Reading a nanobody interface with DNA polymerase III subunit chi

The surface this nanobody covers on DNA polymerase III subunit chi, from Comamonadaceae, centres on a loop carrying a phenylalanine and a proline. A neighbouring helix offers a tryptophan, and another offers a threonine and an arginine, so nonpolar rings lie alongside polar and charged groups. All structures and outcomes here are computed predictions about the interface, and none is measured.

The target sequence is: MTEVAFHFNVPDRLAYTCRLVRKAYAAGGRTVVVAPAAQLHALDGALWTFSALDFIPHCLASASADTVARTPVVLSTDALTALPPGQAPAQILVHLGDAVPQGFEQYQRLIELVGTAEDDRAHARQRWRHYAERGYQIKRHDVAAKE

The starting nanobody is: QVQLQESGGGLVQAGGSLRLSCAASGGTSSIKFMAWFRQAPGKAREFAAGIAWKGGFTDYEDSVKGRFTISRDNAKNTMYLQMNSLKPEDTAVYYCAALKKPGFRSWLTADSYDYWGKGTQVTVSS

Structure prediction before any mutation:
């Protein structure tokens, strides 16, 4: 059963995603990041530049199947079709979108990111309800409380 | 102003080995990834092997996997390509390339690379 976690009060979801992806990559995990198309373009650029010394190999899910197969971090608009059939599954799904990501059940861990804007919080409450109604045990992580 | 200088090319018989070197100088502290591209006669310049300047990530084109080994020595700012079991189809000009800010393209695309060497000829005879 997929482990569901909400990271909320995230002031900069793109920067936070870069740190999560770096941690997952350093641990040897394969990660899919799902976000709206406009945010994927910004995230692609941010992953190349957010640290002067780090290189995090990533590609868009629209790349060739061979490129996706060689890439530990895949950026997609869709969790179901992010990886071509027959490839090794990703362990971690990081989600920045508003609606429940179709196909999240195929991942070992789902990380839901919630910004500080009220619209983000409202959409996140709907996603939380969806998981709770289906019996997922949801872990909470308040990003602001860490500091 | 990163400058790249290749060496180690030459003529070798099929089945032989060569070791290419690429020495980097200038503003090298911001290099994120280095690669070898090769251009066979009448063909486009294509990715052969690459290495992250920090960490353990390497990547190889399928036709060279198991025969070529990329490595680096950060103290010397030098990347190496050990080429074993060479075949006539490996004949090409080999270019060293350095990537600082790839933009929105992958490390597999030549257009992502900011700096290029002049190339070194590798010729593999039958």

Numbering runs sequentially along each chain, without an antibody scheme. The binder approaches with its three variable loops, CDR1, CDR2 and CDR3. Each trial modifies the current lead, initially the starting nanobody, and is compared with it.

Trial 1 makes the substitution F33I in CDR1, where the binder's phenylalanine rests against target F55. The variant ranks worse. It has no reliably predicted pose, so its contacts are unknown, but a branched aliphatic side chain may be a poor replacement for ring-to-ring packing.

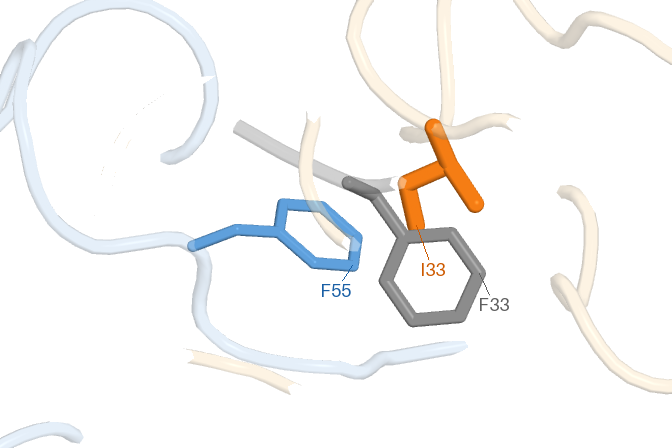
F33I is shown beside target F55, with the old side chain gray, the new one orange and the target blue. The close-ups each come from a single predicted structure, whose polar contacts are dashed; the text goes by what most predictions agree on, which may be fewer bonds.

Trial 2 makes R105Y in CDR3, replacing an arginine that only grazes target W48. The predicted effect is negative, and the binder cannot be placed with confidence. So faint an original contact does not explain the loss.

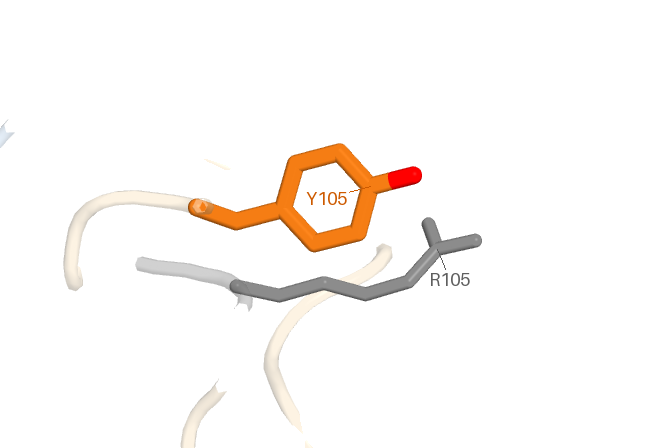
R105Y is shown with no target residue near enough to draw.

Trial 3 returns to the binder's contact with target F55, this time with F33W. It comes out behind in the prediction, without a dependable pose. Tryptophan is aromatic too, which suggests that the size and shape of the ring matter here.

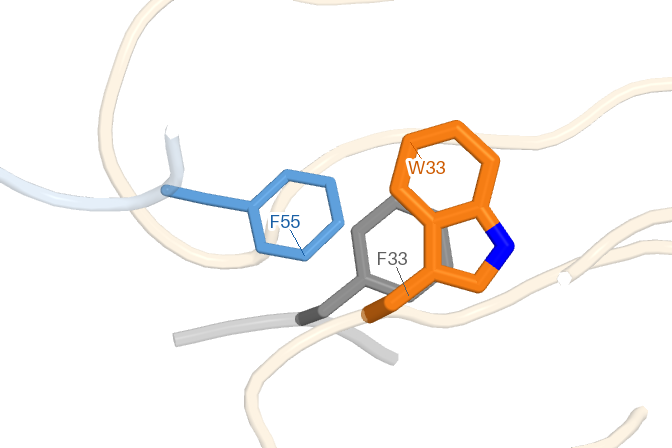
F33W is shown with target F55.

Trial 4 introduces P102F at a CDR3 proline that lies against target W48. The design ranks worse, and its placement is uncertain. Proline restricts the backbone, so a larger residue without that restraint may change the loop's shape or crowd the tryptophan.

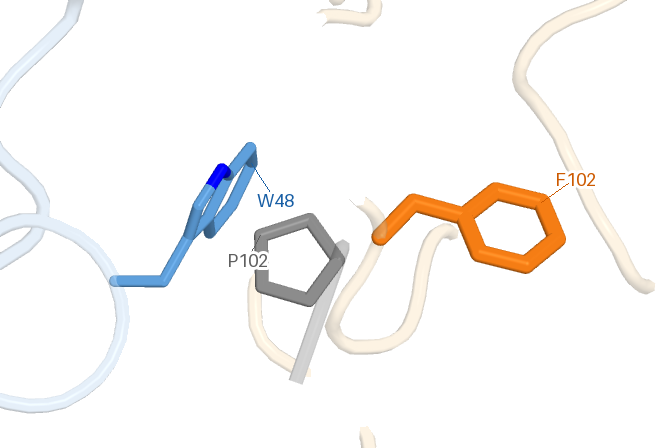
P102F is shown with target W48.

Trial 5 combines P102L/R105L in CDR3, where the proline presses on target W48 and the arginine just brushes it. The predicted effect is negative. No trustworthy pose emerges, and neither leucine can be singled out as the cause.

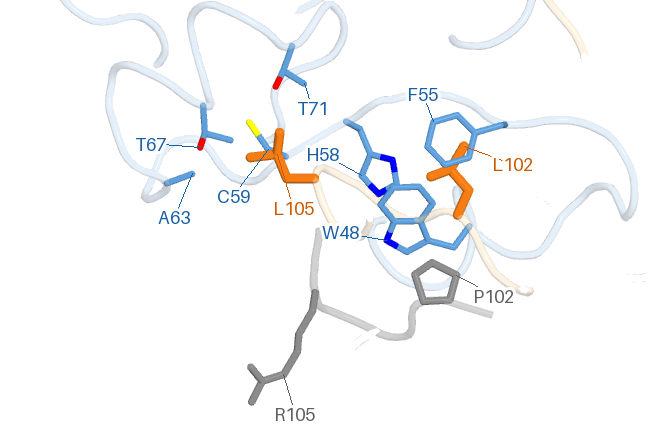
P102L/R105L is laid onto the earlier design's pose, with target W48, F55, H58, C59, A63, T67 and T71.

Trial 6 makes F33M/D59Q. Binder F33 contacts target F55, while D59 in CDR2 forms a salt bridge with target R70. The pair ranks worse and leaves the pose unresolved. Methionine removes a ring and glutamine removes a negative charge, and either loss could be responsible.

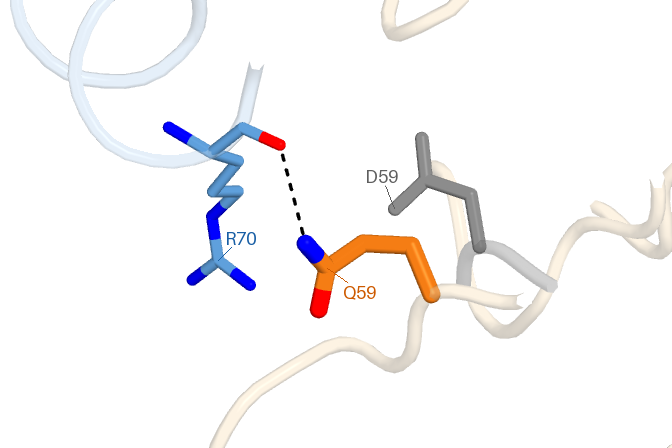
D59Q is shown with target R70.

Trial 7 changes only the aspartate that pairs with target R70, through D59G. This variant comes out behind in the prediction, with no settled pose. Glycine cannot form a salt bridge, so the result is consistent with the charge pair helping to position the binder, although added backbone flexibility could also contribute.

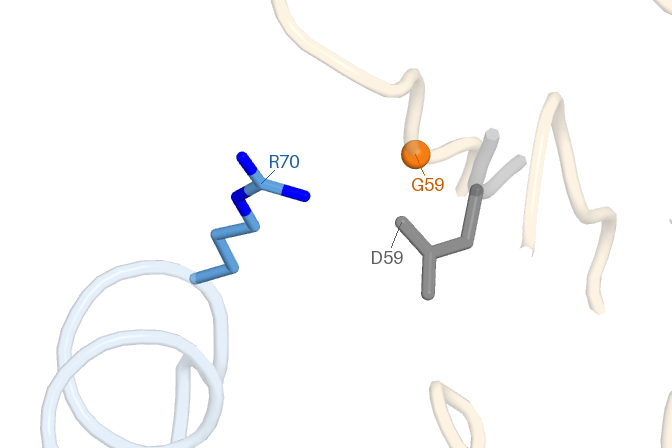
D59G is shown with target R70.

Trial 8 makes L108Y at a CDR3 leucine that sits against target T67 and R70. The predicted effect is negative, and the new contacts cannot be read reliably. Leucine can fit against the nonpolar parts of threonine and arginine, whereas the longer, rigid tyrosine may not find room.

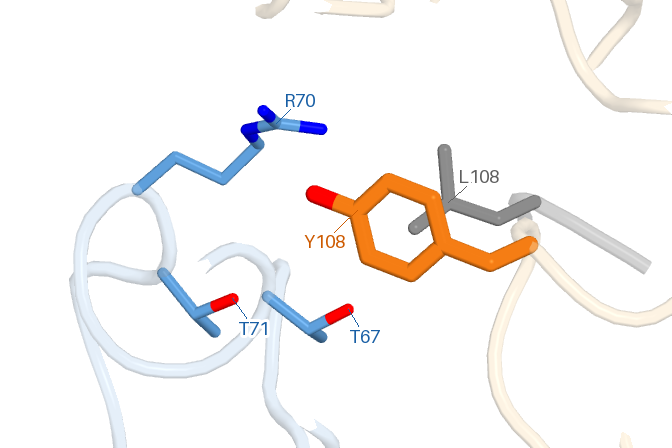
L108Y is shown with target T67, R70 and T71.

Trial 9 combines A52S/G103D. Binder A52 in CDR2 touches target F55, and G103 in CDR3 makes a hydrogen bond from its backbone to target W48. The design ranks worse and has no convincing pose. Serine may be too polar beside the phenylalanine, or aspartate may disturb a turn that needs glycine; the trial cannot separate these possibilities.

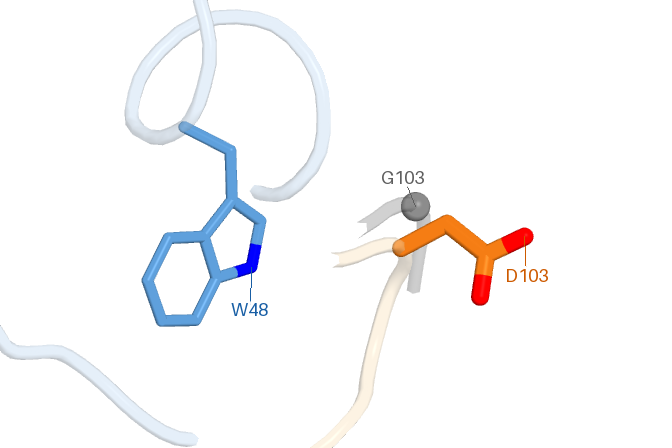
G103D is shown with target W48.

Trial 10 makes P102F/R105G, replacing the binder proline that leans on target W48 and the arginine that skims it. The combination comes out behind in the prediction, its pose uncertain. P102F is already unfavorable alone, and removing the nearby arginine side chain does not rescue it.

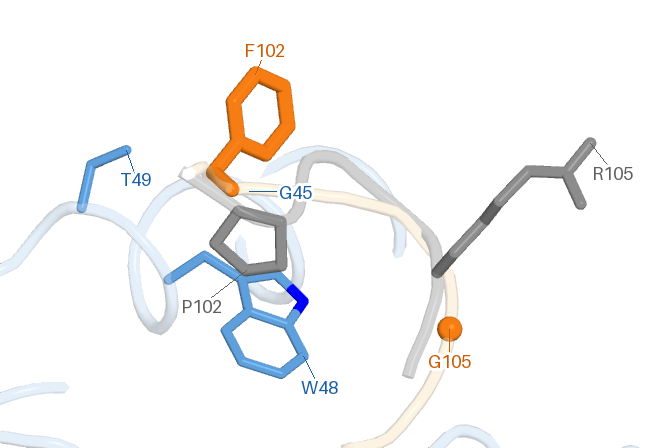
P102F/R105G is shown with target G45, W48 and T49.

Trial 11 introduces S29V at a CDR1 serine with no consistent target contact. The ranking is essentially unchanged, and the substitution is not kept. Valine finds no lasting partner either, which probably explains the indifference.

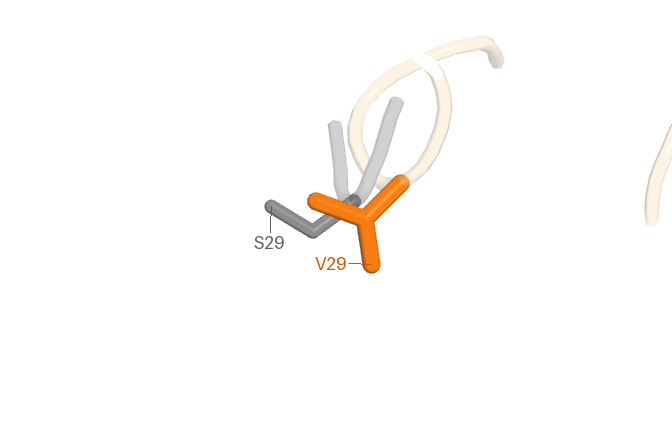
S29V is shown with no target residue close enough to include.

Trial 12 makes D59Y at the binder's salt bridge to target R70. The predicted effect is negative, and no pose is well supported. An aromatic ring can stack against arginine, but here it apparently does not make up for the missing charge.

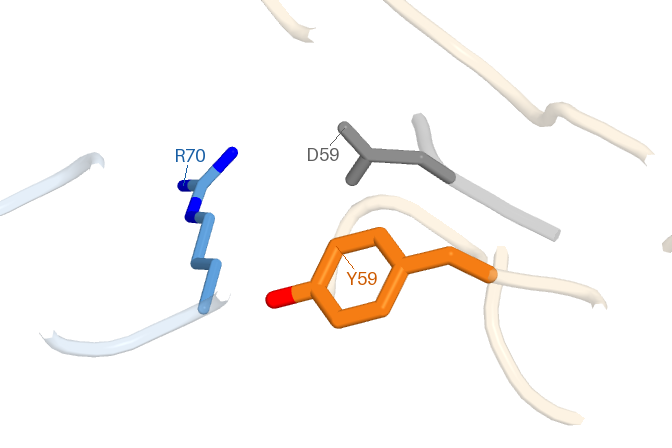
D59Y is shown with target R70.

Trial 13 makes F104L in CDR3, where the phenylalanine lies across target H41, D44 and G45. The variant ranks about level, so the starting design remains the current lead. Leucine retains only the contact with D44. Elsewhere, binder framework residue E61 gains a salt bridge to target R70 but also approaches the like-charged target D66. These changes may offset each other, or the ring may contribute little.

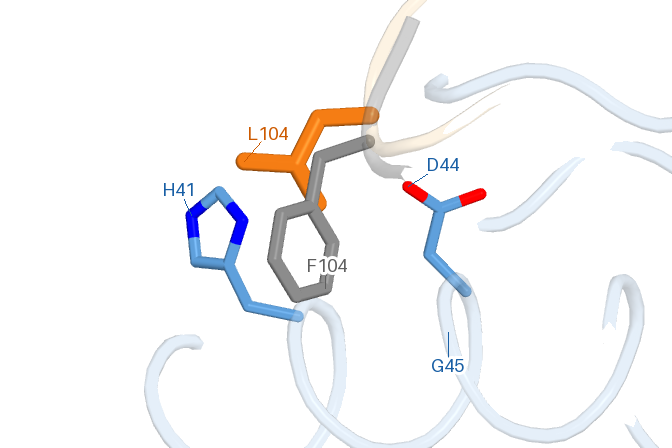
F104L is shown with target H41, D44 and G45.

Trial 14 introduces S106H at a CDR3 serine that has no persistent contact with the target. It ranks better and becomes the current lead. The histidine nestles against target C59 and T67 and forms a hydrogen bond to T71, so the likely benefit is a polar ring reaching surface that serine cannot. Binder K32 and L99 also settle against target W48. K32 loses its hydrogen bond to the backbone of target S51, and binder D62 is no longer close to the like-charged target D66.

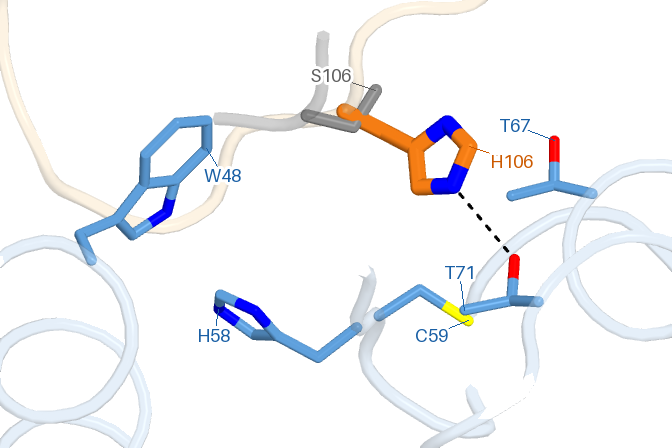
S106H is shown with target W48, H58, C59, T67 and T71.

Trial 15 adds K54R/W107F to the S106H design. Binder K54 in CDR2 lightly brushes target A52, L53 and F55, while W107 in CDR3 rests on target F55 and P57. The pair comes out ahead in the prediction, and both substitutions are carried forward.

Binder R54 now lies against target L53, and F107 keeps the contact with target P57. Binder K32 gains a hydrogen bond to the backbone of target A52 and meets target F55. Binder A52 and F57 leave that phenylalanine, with F57 gaining target Y25. The binder may be seating itself more comfortably around the target loop, but neither substitution can take the credit alone.

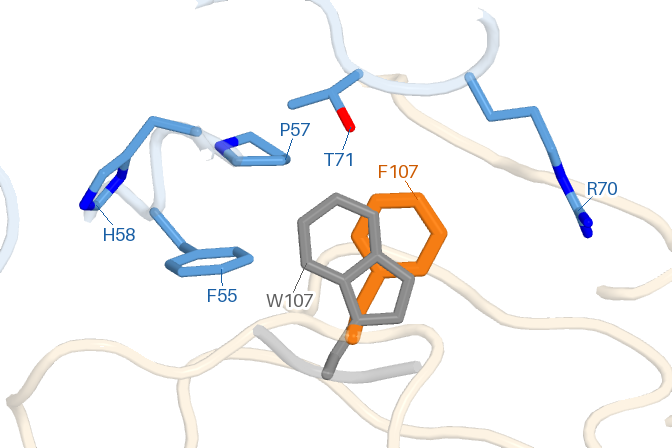
W107F is shown with target F55, P57, H58, R70 and T71.

Trial 16 makes D59P, where the current lead's aspartate both lies against target R70 and forms a salt bridge with it. The predicted effect is strongly negative, with no reliable placement. Proline may distort the backbone, but every replacement tried here removes the negative charge and ranks worse, making the lost salt bridge the simplest shared explanation.

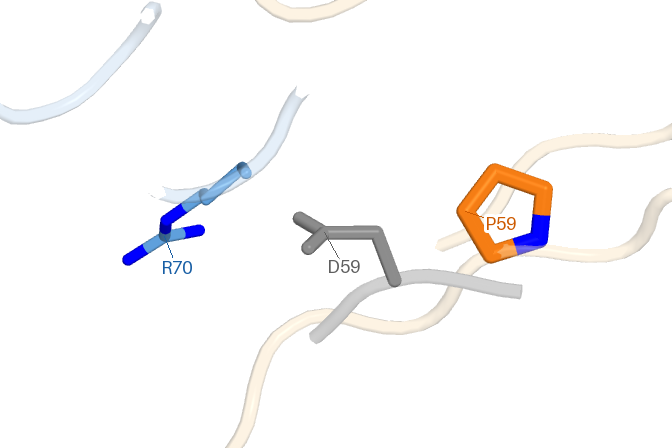
D59P is shown with target R70.

Trial 17 makes F104G. In the current lead, this CDR3 phenylalanine contacts target H41, D44 and L60, and its backbone forms a hydrogen bond to D44. The variant ranks better and becomes the current lead.

Glycine only skims target W48, and binder K32, L99 and P102 lose their packing against that tryptophan. In exchange, binder L99 and F107 gain contact with target F55. A smaller, more flexible residue may let CDR3 settle toward F55. Together with the neutral F104L result, this suggests that the ring's contacts are dispensable.

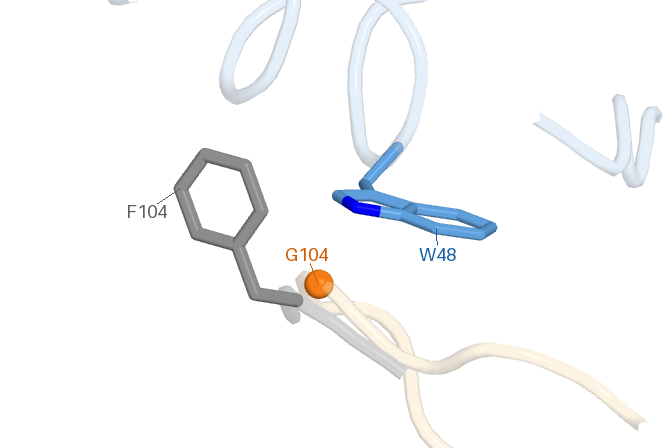
F104G is shown with target W48, the old binder laid onto the new pose.

Trial 18 makes F33L at the CDR1 phenylalanine that still contacts target F55. It comes out far behind in the prediction and is not kept. Leucine also touches F55, while binder L99 loses that contact and binder F57 gains it. The backbone of binder Y60 gains a hydrogen bond to target R70, and binder D62 again nears the like-charged target D66. These mixed changes do not fully explain so large a loss, but all the replacements at position 33 are consistent with a preference for phenylalanine's shape.

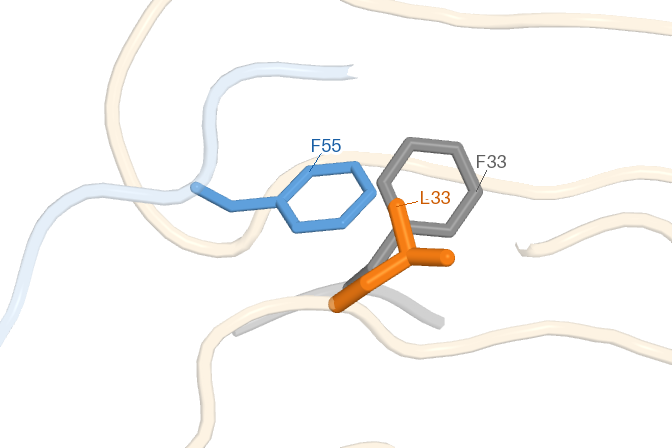
F33L is shown with target F55.

The best design overall is that of trial 17, carrying K54R/F104G/S106H/W107F. It ranks far better than the start, and its interface is predicted with moderate confidence.

Its sequence is: QVQLQESGGGLVQAGGSLRLSCAASGGTSSIKFMAWFRQAPGKAREFAAGIAWRGGFTDYEDSVKGRFTISRDNAKNTMYLQMNSLKPEDTAVYYCAALKKPGGRHFLTADSYDYWGKGTQVTVSS

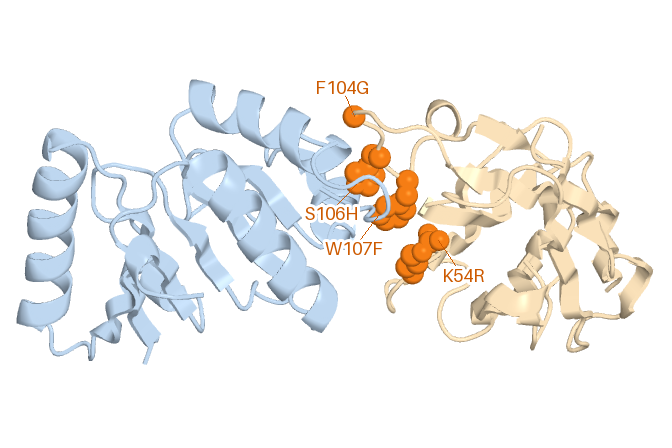
The whole final complex is shown with the target pale blue, the binder pale orange and the side chains that differ from the start as orange spheres.

The predictions favor a binder that surrounds target F55 and P57 with well-fitted nonpolar groups. Binder K32, F33, L99 and F107 gather around F55, while binder F57 and F107 cover P57. Position 33 does best as phenylalanine, and arginine at 54 with phenylalanine at 107 is favored as a pair. Around target T67, R70 and T71, the predictions favor aspartate at binder position 59 for the salt bridge, leucine at 108 for packing, and histidine at 106 for packing and hydrogen bonding. Binder E61 also pairs with R70 in the final model.

At binder position 104, glycine is favored over phenylalanine, even at the cost of contacts. The changes to avoid, on these predictions, are reshaping F33, removing the charge of D59, enlarging L108 to tyrosine, replacing P102 or R105, and combining A52S with G103D.